Engineer: The nanobody covers a largely nonpolar stretch of helix and loop on a glutathione S-transferase domain protein from Cyanophyceae, along with the more polar edge of some neighboring strands.

The target is: MSVQADTTAPQLILHITQRSQWEQARREGIYRGDTLDTEGFIHCSTPAQIVKVANKFFFQHQELIVLWIDSRRVLVEIKYEESEPEEQYPHIYGSLNIDAVIKVIEFARGANGKFEFPPQLVGFT

The starting binder, numbered sequentially rather than by an antibody scheme, is: QVQLVESGGGMVQPGGSLRLSCAASGFTGSVIFQSWVRRAPGKGPEWVSVIFDDGGSTSYADSVEGRFTISRDNAKNTLYLQMNSLKPEDTALYYCARLDSDPEEYTPYWGQGTQVTVSS

Folding the sequences together gives this model.
Amino acid sequence: MSVQADTTAPQLILHITQRSQWEQARREGIYRGDTLDTEGFIHCSTPAQIVKVANKFFFQHQELIVLWIDSRRVLVEIKYEESEPEEQYPHIYGSLNIDAVIKVIEFARGANGKFEFPPQLVGFT
Amino acid sequence: QVQLVESGGGMVQPGGSLRLSCAASGFTGSVIFQSWVRRAPGKGPEWVSVIFDDGGSTSYADSVEGRFTISRDNAKNTLYLQMNSLKPEDTALYYCARLDSDPEEYTPYWGQGTQVTVSS
Repeated sequence: MSVQADTTAPQLILHITQRSQWEQARREGIYRGDTLDTEGFIHCSTPAQIVKVANKFFFQHQELIVLWIDSRRVLVEIKYEESEPEEQYPHIYGSLNIDAVIKVIEFARGANGKFEFPPQLVGFT
Repeated sequence: QVQLVESGGGMVQPGGSLRLSCAASGFTGSVIFQSWVRRAPGKGPEWVSVIFDDGGSTSYADSVEGRFTISRDNAKNTLYLQMNSLKPEDTALYYCARLDSDPEEYTPYWGQGTQVTVSS
């Protein structure tokens, strides 16, 4: 029988940030990220999008983490909008309540210096 | 009750090919992604490949890219891994994993694995 409440929209969305930004958000109870004041939303990715985003936009960053967000727990509106041609990305239109973050994953480069799909997303230890 | 069953493993010489299958049954949620992971003797787990529900985007670990191909047949609810140009370092227990949009958790499901042995 269905043990699920809803199967229609992607429930897991991801956000790349630096460890220090997340630690500050935990102390404050909300996460704003870098773009909320300038663009009006927090940029997120689906699991399929995360590696491409990391390698395109976060190449020079260190100490990155991925916030694993249950979209059903986010208190503000999430819109799927084009940030690139023919590809929609989830955007959180407001501050992120930190209790929507269900997991935090270290996100490191492989031996070739590029980010790879993190095995922690499959729960393998 | 949900189940993932891997098959198709075996012994093969270097340069050979194998196709692994992973049959899924009992799942009621929508797939977010499906993946192959392997565990070599004495080593921790290594991600191999993933396929997503966004029309079938795929990604591969550098060590297997160009040699392995992940695919799926939704009508048969089966995931595949075509492995070509096999090397001794590909020897491992291969697992399929699946993450569904189950609202209770984002807990991946695992099979029991199928052994691949590439002997020189």

Analyst: Every structure and outcome here is computed, not measured. At the start, binder F33, W47, V50 and F52 surround target F117, while binder V37, P45 and W110 meet target F124. CDR3 reaches target Q11, L12 and R72.

Engineer: What does L99K do to binding?

Analyst: Decline, as predicted. In CDR3, L99 lies just within reach of target L12, W68 and L121. The variant has no reliable pose, but a charge probably suits that greasy patch poorly.

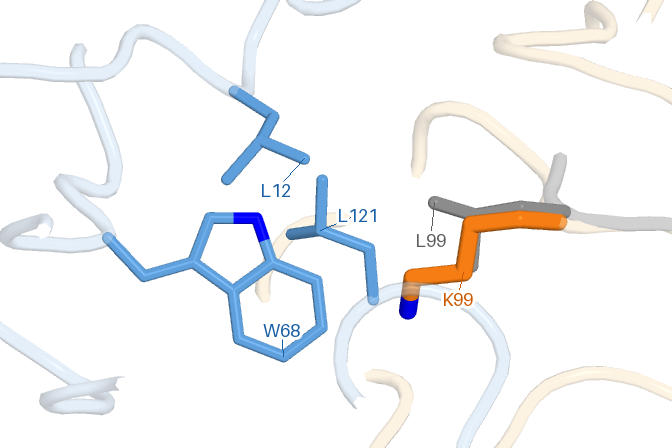
L99K is overlaid on the parent pose near target L12, W68 and L121, with the old side chain gray, the new one orange and target residues blue. These views use one predicted model apiece and draw its polar contacts as dashes; only those that persist from model to model count as bonds in the text.

Engineer: Does the nanobody bind better with V50Q?

Analyst: No, it is predicted to bind worse. V50 in CDR2 rests against target F117. Glutamine's placement is uncertain, though burying an amide against that ring could be costly.

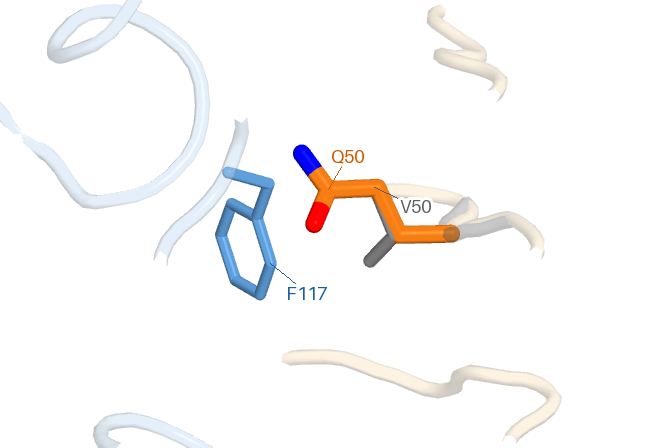
V50Q is overlaid on the parent pose beside target F117.

Engineer: Would F52L+D54G+L99V be an upgrade?

Analyst: No, a predicted downgrade. Binder F52 covers target P47, A48 and F117, while binder D54 and L99 make only glancing contact. All three side chains shrink, which may cost packing, but there is no dependable pose and no mutation can be singled out.

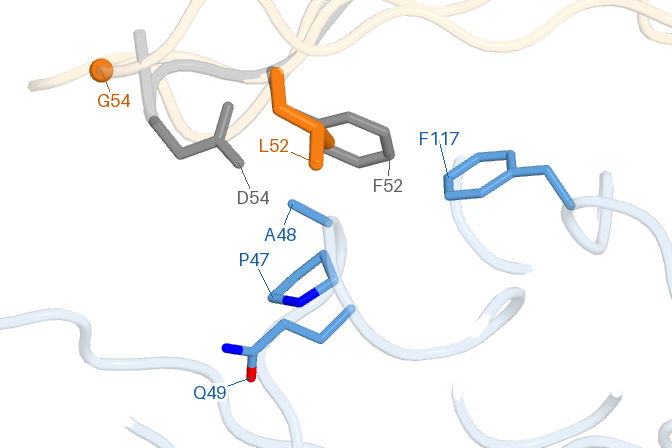
F52L and D54G are overlaid on the parent pose near target P47, A48 and F117.

Engineer: Does S30R+S101D reduce affinity?

Analyst: No, predicted affinity rises. S30 in CDR1 has no lasting contact, whereas R30 hydrogen-bonds to the backbone of target A9. S101 in CDR3 only grazes target Q11, whereas D101 packs against it and bonds to the backbone of target Q11 and L12. Carboxylates pair well with backbone NH groups, and arginine with carbonyls, so either mutation may help. Binder Y95 and Y106 lose some packing, but this becomes the parent sequence.

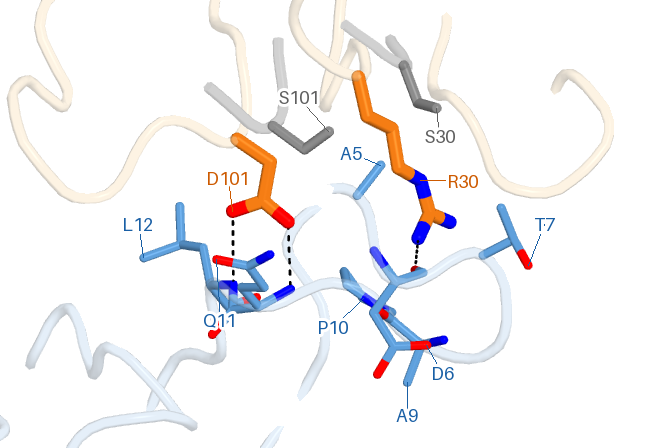
S30R and S101D appear with target A9, P10, Q11 and L12.

Engineer: Is the P103E variant a stronger binder?

Analyst: No, it is modelled as weaker. P103 in CDR3 leans on target R72. Glutamate might seem a natural partner for arginine, but no trustworthy pose emerges to support that pairing.

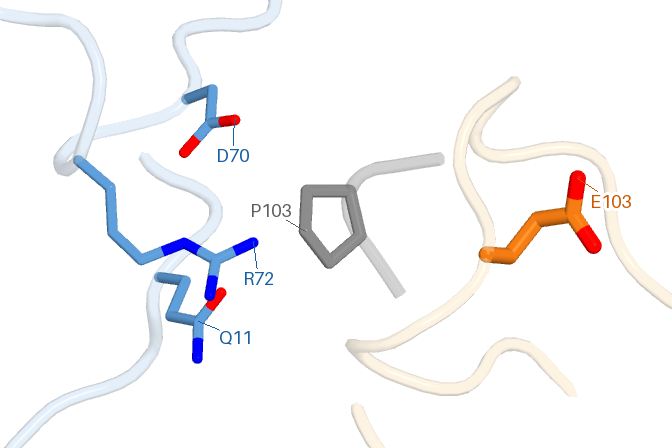
P103E is overlaid on the parent pose near target Q11, D70 and R72.

Engineer: Is D54Y an improvement?

Analyst: No, a large predicted regression. In this parent sequence, D54 in CDR2 sits against target A48. Tyrosine may be too bulky there, although its position is unresolved.

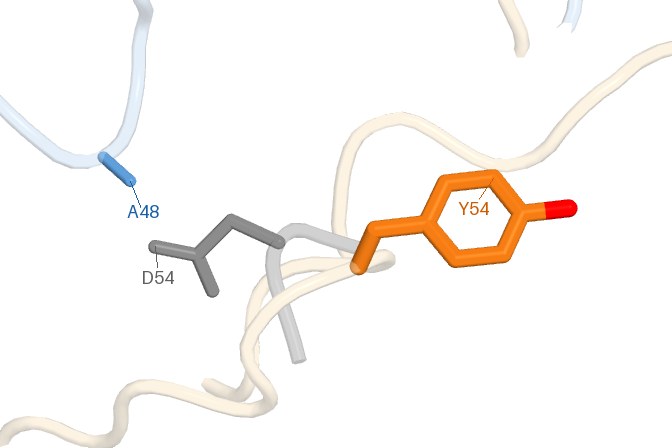
D54Y is overlaid on the parent pose beside target A48.

Engineer: How would you sum up I32L+F33I+E104P?

Analyst: A predicted improvement, and the new parent sequence. In CDR1, L32 keeps target L12 and P47 and adds P10, while I33 keeps target F117, L121 and V122 and adds P47. In CDR3, E104 has no stable contact, and P104 only skims target D70 and R73. Binder S35, W47 and D101 gain packing, while L99 loses target W68. Better nonpolar fit or a stiffer loop could each contribute.

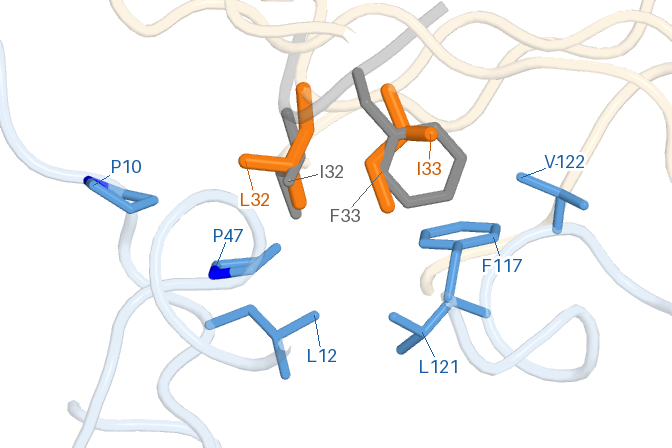
I32L and F33I appear with target P10, L12, P47, F117, L121 and V122.

Engineer: Is binding better with P104Y?

Analyst: No, it is predicted to be far worse. Binder P104 hardly reaches target D70 and R73, and the tyrosine variant cannot be placed reliably, so contacts do not explain this. The loop may tolerate a large ring poorly.

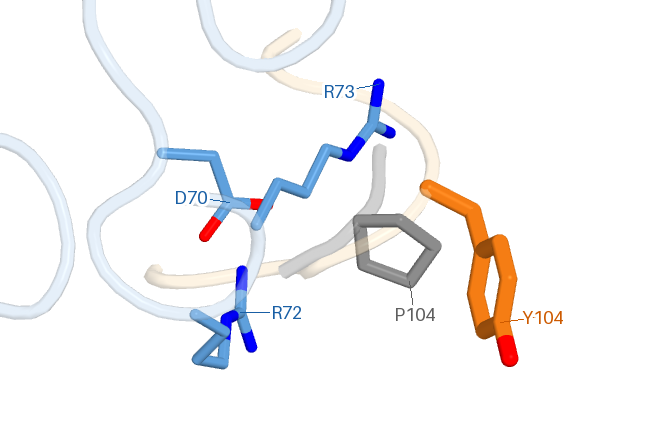
P104Y appears with target D70, R72 and R73.

Engineer: Suppose someone swaps in S59L. Is that an upgrade?

Analyst: Yes, a large predicted upgrade. S59 in CDR2 makes no consistent contact, but leucine reaches V51 on a target helix. That plausibly extends the hydrophobic interface, even though binder W47 loses target P119. The parent sequence takes on L59.

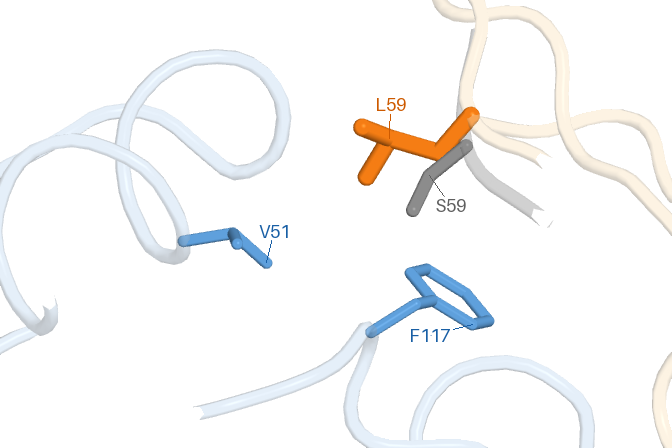
S59L appears with target V51 and F117.

Engineer: Does T107E lower affinity?

Analyst: Yes, computed affinity falls. T107 in CDR3 has no regular partner, and glutamate forms a salt bridge with target K103. However, binder I33 loses target F117 and V122, and binder L59 loses target V51. The charge pair apparently fails to repay the lost packing.

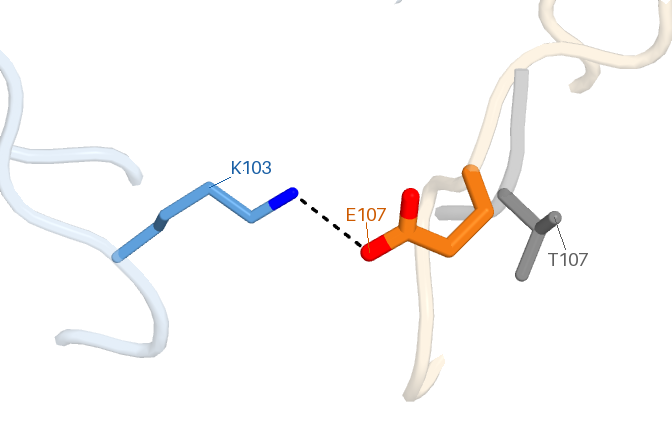
T107E appears with target K103.

Engineer: Does P103E make the current parent sequence a stronger binder?

Analyst: No, it is expected to bind about as well, so proline stays. P103 contacts target Q11 and R72, while glutamate holds neither. Binder R30 and I33 lose some packing, and binder V37 gains target V122. The milder result this time suggests that context matters, perhaps because the neighboring acidic E104 is gone from the binder.

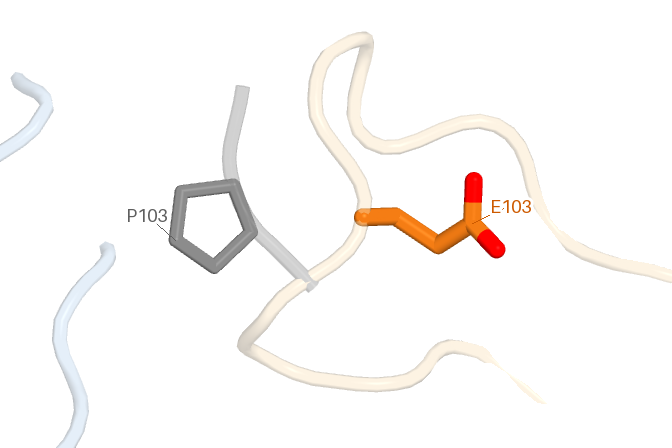
P103E is shown with the old binder overlaid on the new pose and no target residue close enough to draw.

Engineer: Does D101E represent an improvement?

Analyst: No, a predicted regression. Glutamate keeps the packing against target P10 and Q11 and the backbone bond to Q11, but loses the bond to L12. Binder Y106 also loses its backbone bond to target K103, and binder P103 leaves target Q11. With charge unchanged, the extra length is the likely problem.

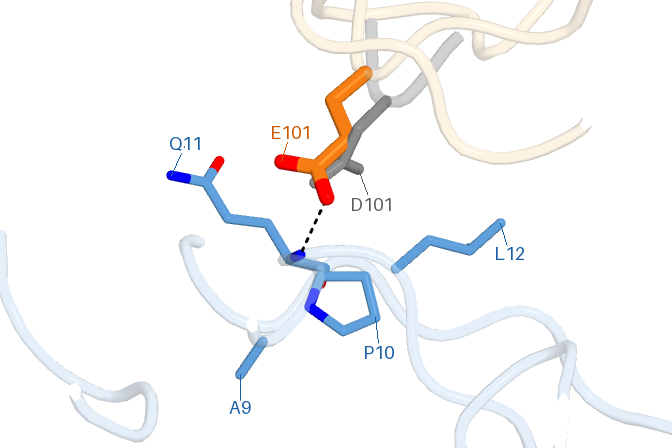
D101E appears with target A9, P10, Q11 and L12.

Engineer: Briefly, what effect does S57D+P103E have on binding?

Analyst: Essentially none is predicted, and the parent sequence stands. Position 57 in CDR2 goes from no settled contact to brushing target A48. Position 103 trades packing against target Q11 and R72 for a faint touch on R72. Neither new carboxylate forms a salt bridge, and binder R30 and I33 again shed some packing.

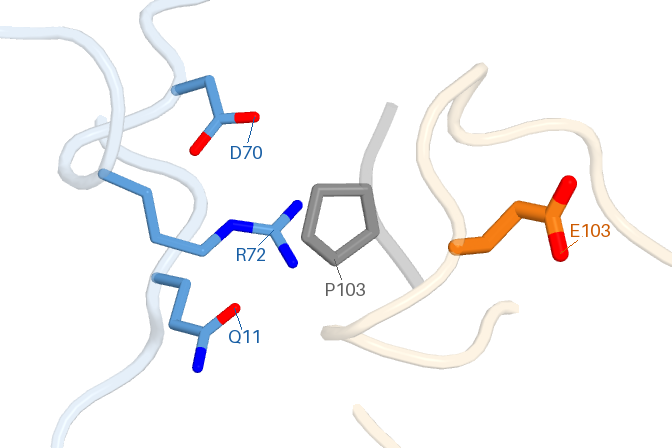
P103E appears with target Q11, D70 and R72.

Engineer: Does F52Y+L99I+P104L bind better?

Analyst: No, far worse in the prediction. Binder F52 lies against target P47, A48 and F117, binder L99 against target W68, and binder P104 just beside target R73 and I102. The variant has no credible pose. The added hydroxyl, altered branching or lost proline could each be responsible.

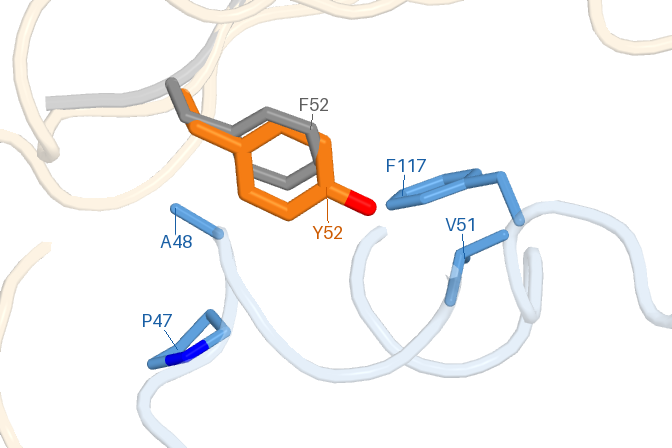
F52Y is overlaid on the parent pose near target P47, A48, V51 and F117.

Engineer: Would swapping in I33M+L99N+P108H be an upgrade?

Analyst: No, a steep predicted downgrade. Binder I33 fits among target P47, F117, L121 and V122, binder L99 meets target W68, and P108 in CDR3 covers target V122 and G123. The new contacts are unknown. Polar groups at 99 and 108 may suit these surfaces poorly, but their effects cannot be separated from methionine's.

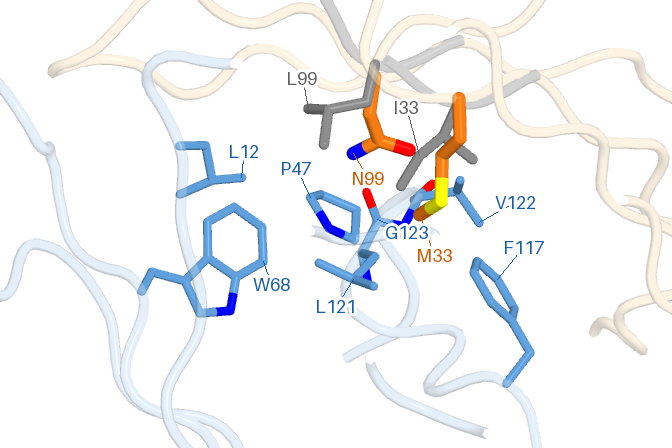
I33M and L99N are overlaid on the parent pose near target P47, W68, F117, L121 and V122.

Engineer: Does I33F+Q34M+D101V reduce affinity?

Analyst: Yes, predicted affinity drops sharply, with no clear pose. Phenylalanine occupies binder position 33 in earlier parent sequences, and binder Q34 has no persistent contact. Valine cannot make D101's side-chain bonds to the target backbone at Q11 and L12, which makes it a plausible but unproven cause.

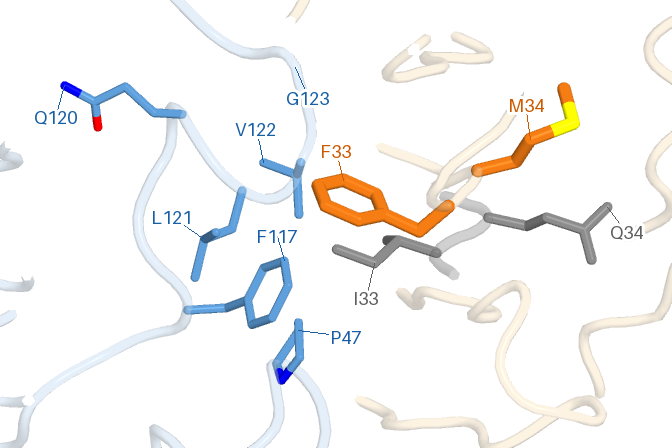
I33F and Q34M appear with target P47, F117, L121 and V122.

Engineer: Is F52L+D101L a stronger binder?

Analyst: No, it is modelled as much weaker. Binder L52 keeps target P47 and A48 but loses F117. Binder L101 touches target Q11 and R72 without aspartate's hydrogen bonds. Binder W110 gains target G123, but binder R30 and L32 lose target P10, and R30 loses its bond to target T8. Separate parts of the interface seem to loosen together.

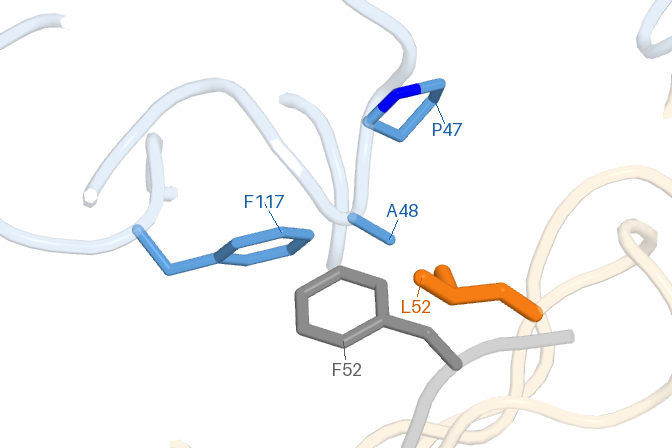
F52L appears with target P47, A48 and F117.

Engineer: Which design is best overall?

Analyst: The one carrying S30R+I32L+F33I+S59L+S101D+E104P, which has a confidently modelled interface and is predicted to bind far better than the start.

Its sequence is: QVQLVESGGGMVQPGGSLRLSCAASGFTGRVLIQSWVRRAPGKGPEWVSVIFDDGGSTLYADSVEGRFTISRDNAKNTLYLQMNSLKPEDTALYYCARLDDDPPEYTPYWGQGTQVTVSS

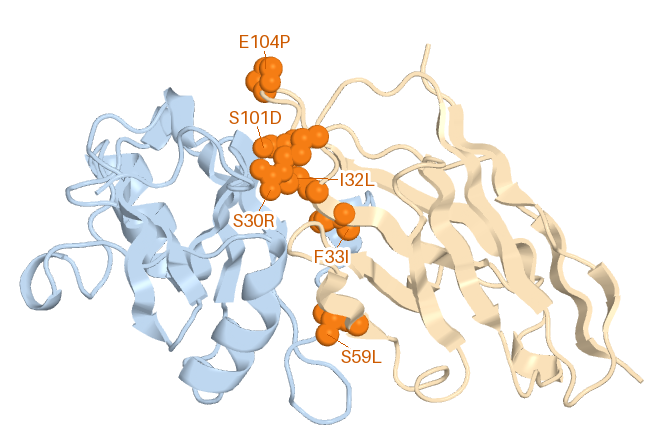
The final complex shows the target in pale blue and the binder in pale orange, with side chains changed from the start as orange spheres.

Engineer: What does this target want from a binder?

Analyst: The predictions favor a nonpolar center: binder I33, W47, V50 and F52 around target F117, binder L99 and Y106 against target W68, and framework V37, P45 and W110 against target F124. Extending that surface with leucine at 59, toward target V51, is the clearest single gain.

At the edge, they favor hydrogen bonds to the target backbone, from arginine at 30 to target T8 and A9 and from a short aspartate at 101 to target Q11 and L12, with binder L32 packing alongside.

They disfavor lysine at binder position 99, glutamine at 50, tyrosine at 54 or 104, a longer acid at 101, and a salt bridge from 107 that comes at the expense of hydrophobic packing.